Swapping residues in a nanobody against an Acinetobacter lipoprotein

What is the target? It is an extracytoplasmic (lipo)protein of the NF045616 family, from the bacterium Acinetobacter, and the stretch used here may be only one domain of it. Both chains are numbered sequentially from the first residue shown, so the nanobody numbers do not follow an antibody scheme.

Target sequence: MKIYFLTILSSFFVLSIGCAQPINHELKIGIKNSDHLCLFTENSKTYLDETNSFLVFISEIQVQGGYIHIYSREYKNRKFPINEKDCIPIPLSAIKFNTPYSINLETNKNFTTDICVNNTENKIKVEYLVAGKLNCS

What does the binding site look like? It mixes several kinds of surface. The target's D49, E50, E74 and E106 are acidic, while its K76 and K109 are basic. Its L55 and F57 form an apolar patch, its Y47 adds an aromatic ring, and T51, S53, T107 and N108 offer polar groups. Strands carry part of this surface and loops carry the rest.

What is the binder? It is a nanobody, a single antibody domain that usually binds through three variable loops: CDR1, CDR2 and CDR3.

Starting binder sequence: QVKLEESGGGLVQAGRSLRLSCAASEHLDSLSRVGWFRQAPGKERESVAVIYVGYGYASYADSVKGRFTISRDNAKKTLYLQMNSLKPEDTAVYYCAALERGRPKFDSWGQGTQVTVSS

The predicted pose of the binder on its target:
């Protein structure tokens, strides 16, 4: 289980240790047109609230486990990306290769995954990071 | 279910400021989203300013950006809306609302506080 703190805000985040606190849901990441990440949830139970909006944010994972927020964008009145065909495209120019990121899509739930993007032999690949891993392979 | 109670509404001249407060029965950090909505006579209710609690991101309606500021005091379980440079078009009943974690929609609403902006 991956346990992370968001530390950029004055909000308190209670660390869940074996309690019934909700676990973040898995976010799926594809590659679109060799130049975009493609974010989707594969979760049909996801809801948009009355604002009809959701937030995407990306943080760089630090060697000591902290985060630096590098990207955020709110989407209003946009079809929620349950399926890959409806995904949110994020240009690869927003991130660095071989750098670990936490990618988050927040609505009434948080969908997250930790990744690196590698460019080896001119082929773009997404590496999913297992819980606790702070670096790319 | 969180209980919410607004205060601070009233009659105010255009160009002046007003601050709304919303007292909550639970800590705001336990919510997924919390914010302010308004409904003017004859219009649909609209979001004004809403926080994504997990990230701490404040979202504003285009009509209020740069004039209104949402904030919170977690220790007091209180949400605020600072409304500057008020216009007659800001006249509405203002509601505090919360979306609890795991819920599909905003299910907790205050009873509303009237804001009337005169020219």
């Amino acid at each position: 289980m991956k346990i992370y703190f968001l530390t950029i805000l004055s909000s308190f985040f209670v660390l869940s240790i074996g309690c019934a606190q909700p676990i973040n849901h898995e976010l799926k990441i594809g590659i679109k047109n060799s130049d975009h990440l493609c974010l989707f949830t594969e979760n049909s139970k996801t809801y948009l609230d009355e604002t009809n909006s959701f937030l995407v944010f990306i943080s760089e994972i630090q060697v000591q486990g902290g985060y630096i927020h590098i990207y955020s964008r709110e989407y209003k009145n946009r079809k929620f990306p349950i399926n890959e065909k409806d995904c949110i495209p994020i240009p690869l120019s927003a991130i660095k290769f071989n750098t670990p990121y936490s990618i988050n899509l927040e609505t009434n739930k948080n969908f997250t995954t930790d990744i690196c993007v590698n460019n080896t032999e001119n082929k773009i690949k997404v590496e999913y990071l297992v819980a606790g891993k702070l670096n790319c392979s | 279910q969180v209980k919410l109670e607004e205060s601070g509404g009233g009659l105010v001249q255009a160009g002046r400021s007003l601050r709304l407060s919303c007292a909550a029965s639970e800590h705001l950090d336990s919510l997924s989203r919390v914010g302010w909505f308004r409904q003017a006579p004859g219009k649909e209710r609209e979001s004004v300013a809403v926080i994504y609690v997990g990230y701490g991101y404040a979202s504003y309606a285009d009509s209020v950006k740069g004039r209104f500021t949402i904030s919170r005091d977690n220790a007091k379980k209180t949400l605020y809306l600072q409304m500057n440079s008020l216009k007659p078009e800001d006249t509405a009943v203002y509601y505090c609302a919360a979306l609890e974690r795991g819920r599909p929609k905003f299910d907790s609403w205050g009873q509303g506080t009237q804001v009337t902006v005169s020219s």

How does the starting binder sit on the target? In CDR1, R33 forms a salt bridge with the target's D49 and hydrogen bonds to T51 and S53. In CDR2, Y52 reaches S53, F54, L55, E74 and E106, Y55 lies against L55 and F57, Y57 touches L55 and E74, and S59 hydrogen bonds to E74. In CDR3, L99 meets D49 and N108, P104 rests on Y47, and F106 covers D49, E50 and T51.

How should the results be read? The structures are models, and every effect on binding reported here comes from a computed score of the interface, not from a laboratory test. A swap written P104W replaces the binder's proline 104 with tryptophan. Each variant is compared with the template, meaning the best design so far, and becomes the new template only if it ranks better.

What happens when P104 in CDR3, which rests on the target's Y47, becomes tryptophan, P104W? The variant ranks far worse, so the template stays as it is. The model finds no dependable placement for W104, so its new contacts cannot be read. Tryptophan is much larger than proline, and its bulk may be hard to accommodate here.

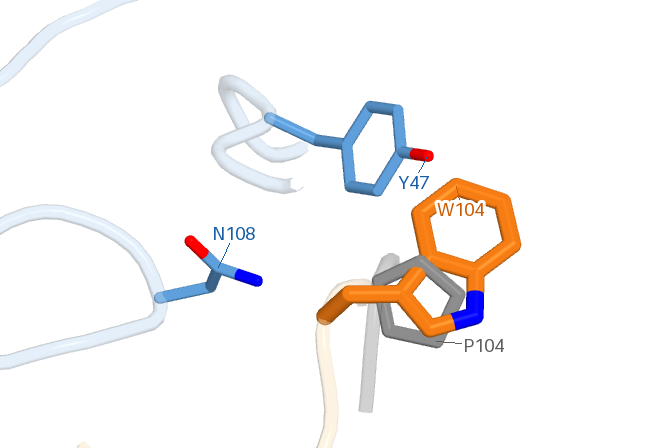
Close-up of P104W with the target's Y47 and N108; the old side chain is gray, the new one orange and the target's residues blue. Each close-up shows one of several predicted models, with close polar atoms joined by dashes; the discussion ignores those that don't recur across predictions.

What if two swaps arrive together, Y55A in CDR2 and P104D in CDR3? This variant far outperforms the template in silico and replaces it. A55 keeps a contact with the target's F57, gives up the one with L55, and gains a hydrogen bond from its backbone to E106. D104 exchanges the contact with Y47 for a salt bridge with K109, while R33 no longer packs against T51. The opposite charges of D104 and K109 offer a plausible reason for the gain, but the two swaps are not separated, so neither can take the credit alone.

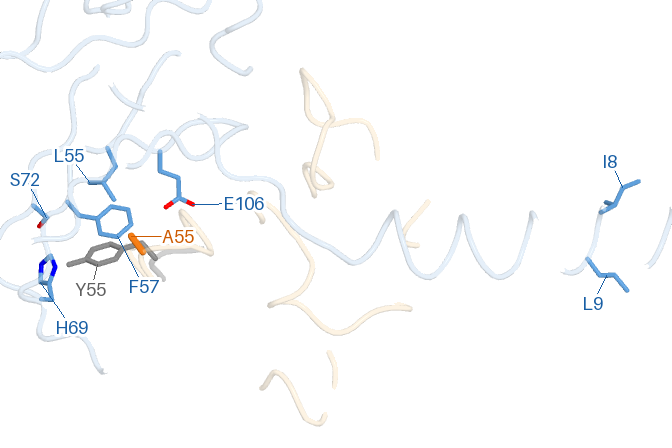
Close-up of Y55A with the target's I8, L9, L55, F57, H69, S72 and E106.

Can a slightly larger side chain replace V50, the CDR2 residue that sits against the target's T51? The swap is V50I, and it is expected to hurt: the variant ranks worse, and the template is kept. I50 still touches T51, and R33 gains contacts with T107, including a hydrogen bond to its backbone. On the other side of the ledger, S32 loses its hydrogen bond to the backbone of N108, and the backbones of G54 and A55 lose theirs to E106. Those losses may outweigh the gains, though the contacts do not settle the matter.

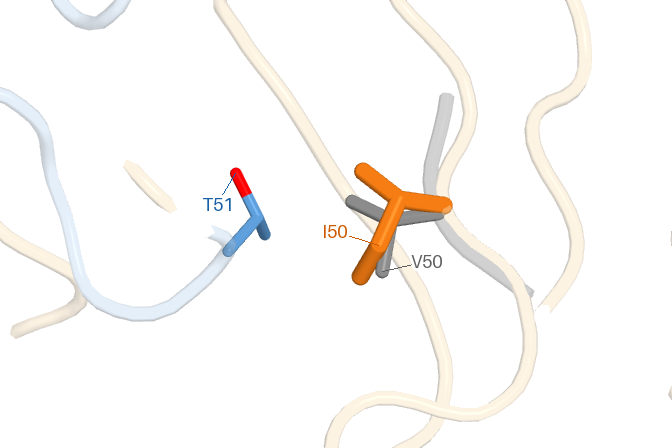
Close-up of V50I with the target's T51.

How much depends on Y52, the CDR2 tyrosine that touches the target's F54, L55, E74 and E106 and hydrogen bonds to S53, E74 and the backbone of F54? The test is Y52P. It ranks far worse, and the template does not change. No reliable pose emerges for P52. Proline has neither the aromatic ring nor the hydroxyl of tyrosine, so it probably cannot replace this mixture of apolar and polar contacts.

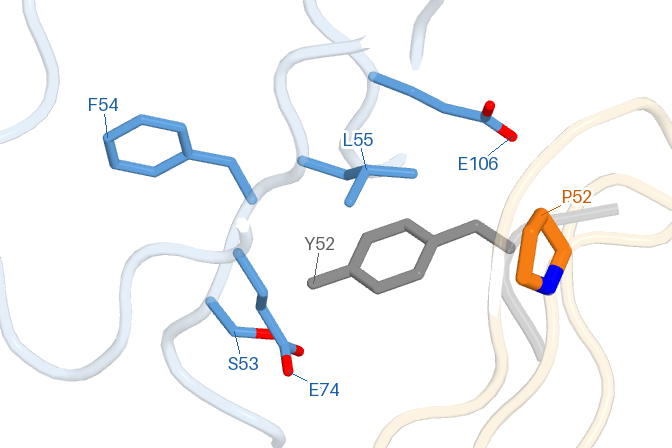
Close-up of Y52P, laid onto the earlier design's pose, with the target's S53, F54, L55, E74 and E106.

Would a positive charge suit position 57? In the template, Y57 in CDR2 touches the target's L55, S72 and E74, and the swap is Y57R. In silico this variant underperforms by a wide margin and is not carried forward. An arginine might look attractive beside the acidic E74, yet the model places R57 nowhere with confidence. One likely difficulty is that a charged side chain is a poor match for apolar L55.

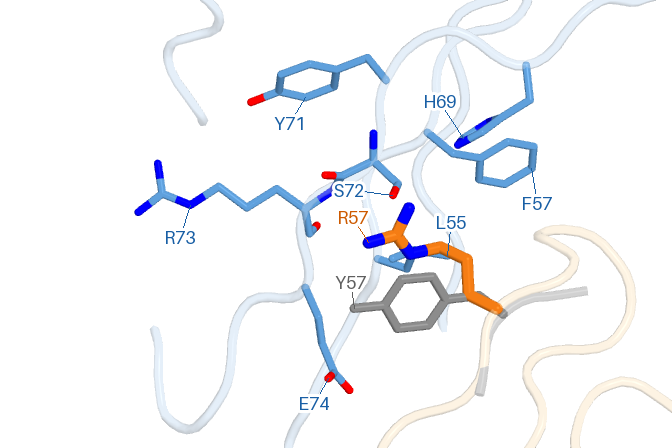
Close-up of Y57R, laid onto the earlier design's pose, with the target's L55, F57, H69, Y71, S72, R73 and E74.

And if the same tyrosine becomes a purely apolar residue, Y57I? The result is level with the template, which stays in place. I57 keeps the contact with the target's L55 but loses those with S72 and E74. The apolar contact with L55 may therefore be the part of this position's role that matters most.

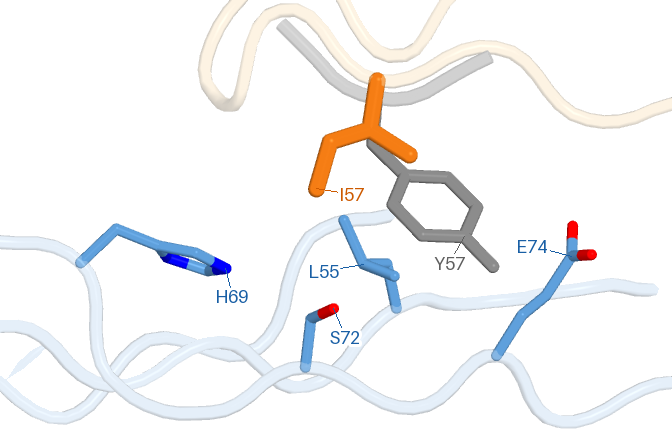
Close-up of Y57I with the target's L55, H69, S72 and E74.

Does S59, a small CDR2 residue that hydrogen bonds to the target's E74, tolerate a larger polar replacement, S59N? The variant is expected to hurt badly, ranking far worse, and the template stands. Asparagine can also form hydrogen bonds, so lost polarity is not an obvious explanation. It is larger than serine, which may matter, but with no trustworthy pose for N59 the contacts leave the result unexplained.

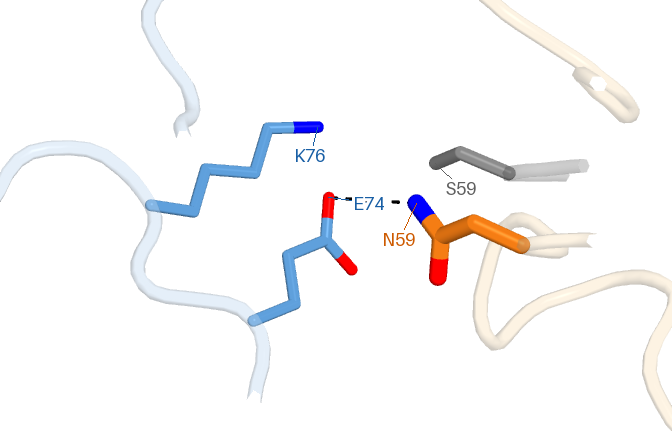
Close-up of S59N with the target's E74 and K76.

What becomes of R33, which pairs with the target's D49 and hydrogen bonds to T51, when its charge is removed by R33Q? It ranks far worse than the template, which is retained. Glutamine is polar but neutral, so it cannot form a salt bridge with D49, and that is the likeliest reason for the drop. The model gives no dependable position for Q33.

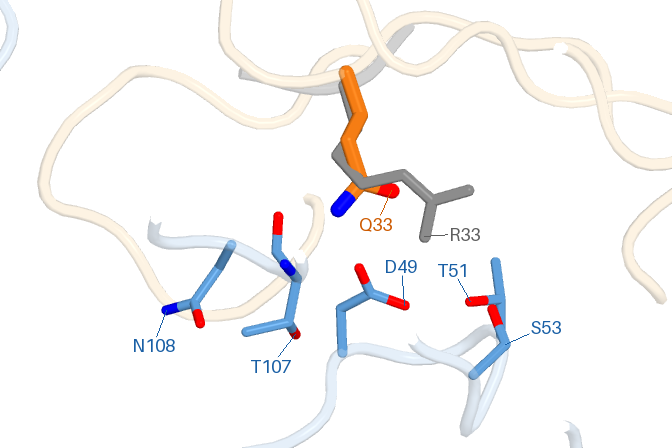
Close-up of R33Q, laid onto the earlier design's pose, with the target's D49, T51, S53, T107 and N108.

What do Y57H in CDR2 and F106A in CDR3 do as a pair? Y57 touches the target's L55, S72 and E74, while F106 packs against D49 and E50 and hydrogen bonds through its backbone to E50. Together the swaps rank far worse, and neither is kept. Neither new side chain settles into a convincing pose. F106A removes an aromatic ring, which may cost packing, but this variant cannot show how much of the fall belongs to each swap.

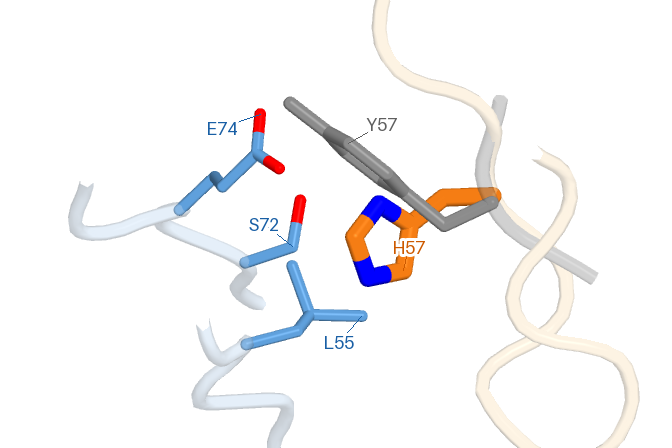
Close-up of Y57H, laid onto the earlier design's pose, with the target's L55, S72 and E74.

Can G54, a CDR2 glycine whose backbone hydrogen bonds to the target's E106, make use of a long charged side chain, G54R? The variant ranks better and becomes the template. R54 forms a salt bridge with E106 and hydrogen bonds to N104 and N110. Some contacts disappear in exchange: S32 with the backbone of N108, and the backbone hydrogen bonds of A55 to E106 and R103 to N108. Pairing a positive side chain with an acidic target residue probably explains the gain.

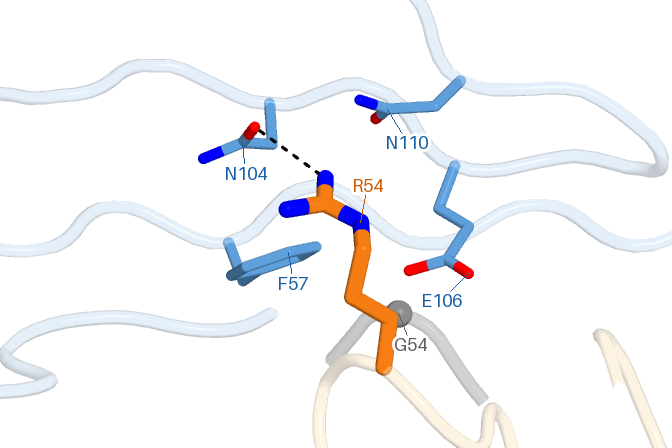
Close-up of G54R with the target's F57, N104, E106 and N110.

Does the acid at position 104 matter, or would an apolar residue do? In this template, D104 forms salt bridges with the target's K45 and K109, plus a backbone hydrogen bond to N108, and the swap is D104L. It ranks far worse, leaving the template unchanged. L104 touches Y47 and N108 but carries no charge to pair with the lysines, a likely cause of the drop. Elsewhere, S32 gains a hydrogen bond to N108 and R54 gains packing on E106 and N110, while Y52 loses hydrogen bonds to S53 and the backbone of F54, and R54 loses its own to N104.

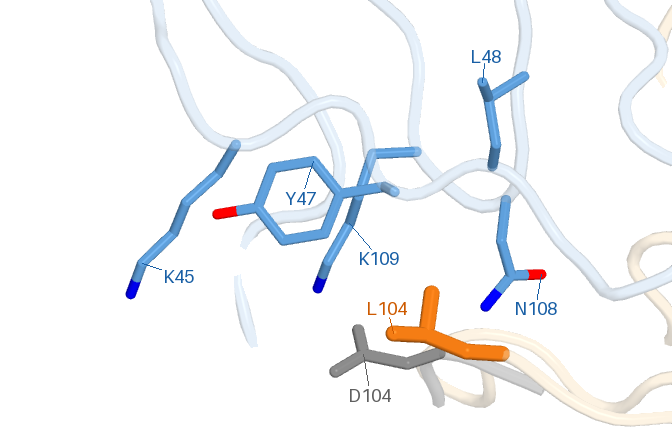
Close-up of D104L with the target's K45, Y47, L48, N108 and K109.

What changes when L99, a CDR3 leucine lying against the target's D49 and N108, becomes arginine, L99R? The swap is expected to help: the variant ranks better and is the new template. R99 forms a salt bridge with D49, hydrogen bonds to the backbones of T107 and N108, and still packs on N108. R33 also picks up a salt bridge with E106, while Y52 loses its contacts with E74 and a hydrogen bond to the backbone of F54. As an inference, a positive charge suits acidic D49 better than an apolar side chain does.

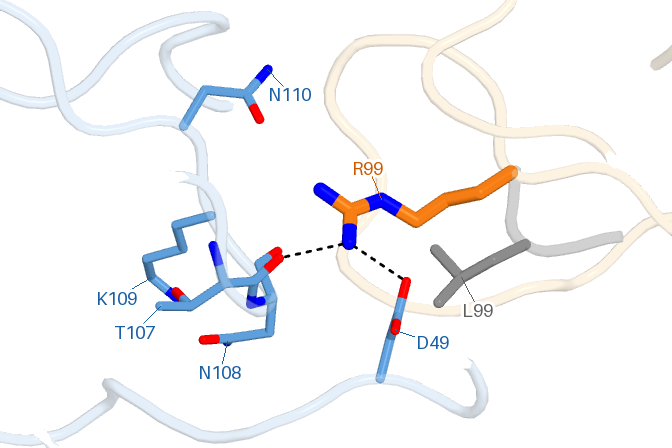
Close-up of L99R with the target's D49, T107, N108, K109 and N110.

Can CDR3 gain from more reach, with G102Y and D104E made together? G102 lies at the edge, only just near the target's Q21, and D104 now hydrogen bonds to Y47 and packs on N108. The pair ranks about even with the template, which is kept. Y102 finds a contact with I23, and E104 keeps the hydrogen bond to Y47 while adding one to N108 and a salt bridge with K109. Why these extra contacts bring no predicted gain is not clear from the model. E104 does preserve the negative charge, but the two effects are not separated.

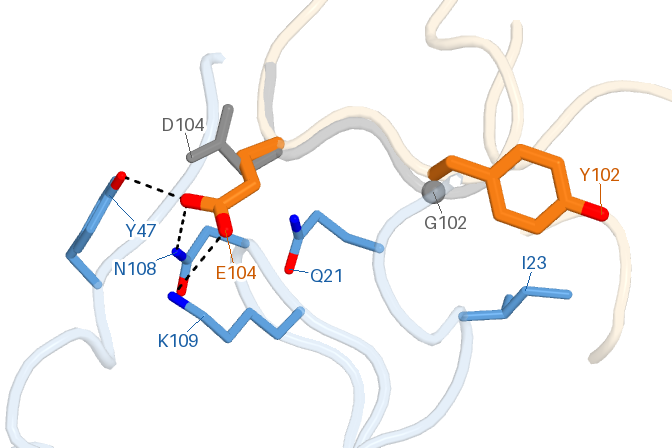
Close-up of D104E and G102Y with the target's Q21, I23, Y47, N108 and K109.

What if CDR2 takes R54E and Y57R at once? At this point R54 pairs with the target's E106 and touches F57, while Y57 packs on L55, S72 and E74 and hydrogen bonds to E74. The double variant ranks far worse and is dropped. E54 still touches F57 and hydrogen bonds through its backbone to H69, but the salt bridge with E106 is gone. R57 packs on L55 and R73 and hydrogen bonds to S72. Two negative charges, E54 and E106, would be expected to repel, and Y57R already ranks far worse alone in an earlier template, so either swap could contribute.

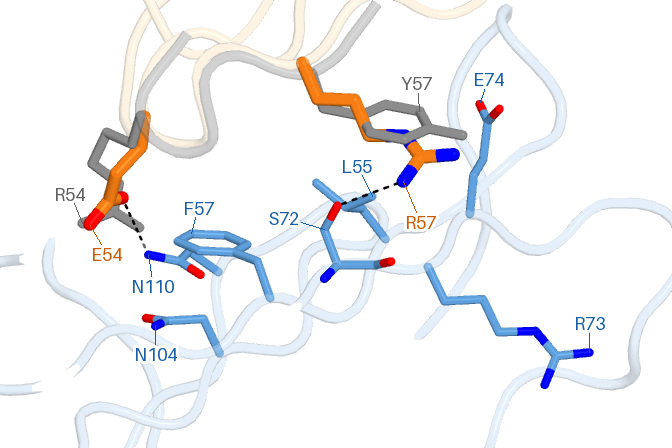
Close-up of R54E and Y57R with the target's L55, F57, S72, R73, E74, N104 and N110.

And if CDR3 gives up two charges together, with R99L and D104T? R99 holds the target's D49 by a salt bridge, and D104 hydrogen bonds to Y47. This variant also underperforms in silico by a large margin, and the template remains. L99 keeps only packing on D49, and T104 forms a backbone-to-backbone hydrogen bond with E50 instead of reaching Y47. R33 also loses its hydrogen bond to T51. Losing the charge that faces D49 is a plausible part of the cause. Yet L99 with D104 was only plainly behind R99, not far behind, which suggests that T104, or the combination, adds to the harm.

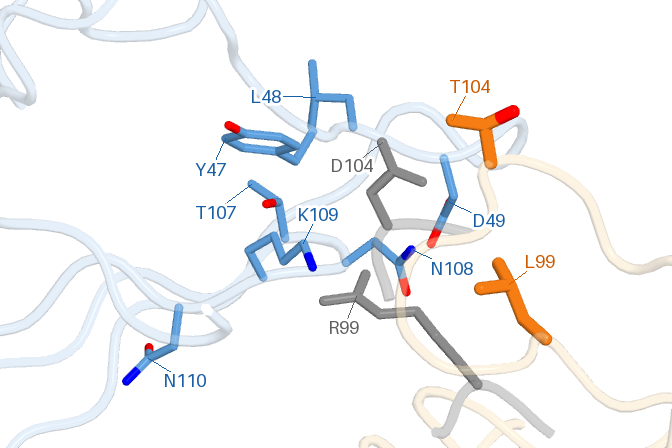
Close-up of R99L and D104T with the target's Y47, L48, D49, T107, N108, K109 and N110.

Which design comes out on top? It is the template that carries Y55A, P104D, G54R and L99R, and it ranks far better than the starting binder in silico.

Final binder sequence: QVKLEESGGGLVQAGRSLRLSCAASEHLDSLSRVGWFRQAPGKERESVAVIYVRAGYASYADSVKGRFTISRDNAKKTLYLQMNSLKPEDTAVYYCAARERGRDKFDSWGQGTQVTVSS

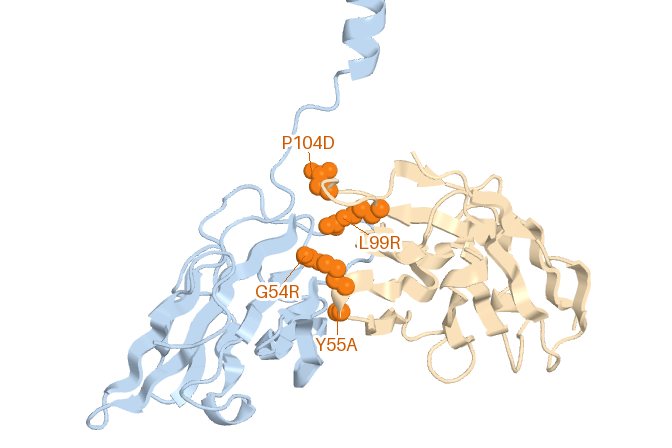
The whole final complex, with the target in pale blue, the binder in pale orange, and the side chains that differ from the start shown as orange spheres.

What does this target want from a binder? The predictions favor positive side chains facing its acidic residues: R33 and R99 near D49, and R54 near E106. Removing the charge at R33 ranks far worse, and gaining it at 54 or 99 ranks better. They also favor an acid at position 104, near K109 and Y47. Aspartate there far outranks leucine, and glutamate holds level when paired with G102Y, although the first gain from D104 came together with Y55A.

Where do uncharged side chains belong? Y52 appears to need its combination of ring and hydroxyl, at least when compared with proline. Position 57, against L55, accepts tyrosine or isoleucine about equally. V50 and S59 are best left as they are, since the one slightly larger replacement tried at each ranks lower. F106 is probably worth keeping too, though its loss was tested only alongside Y57H.

What should be avoided? The predictions speak against arginine at 57, against tryptophan or leucine at 104, and against a neutral residue at 33. They also give reason for caution about an acid at 54 and threonine at 104, each seen only in a pair that ranks far worse. Whether any of these designs truly binds remains a question for experiment.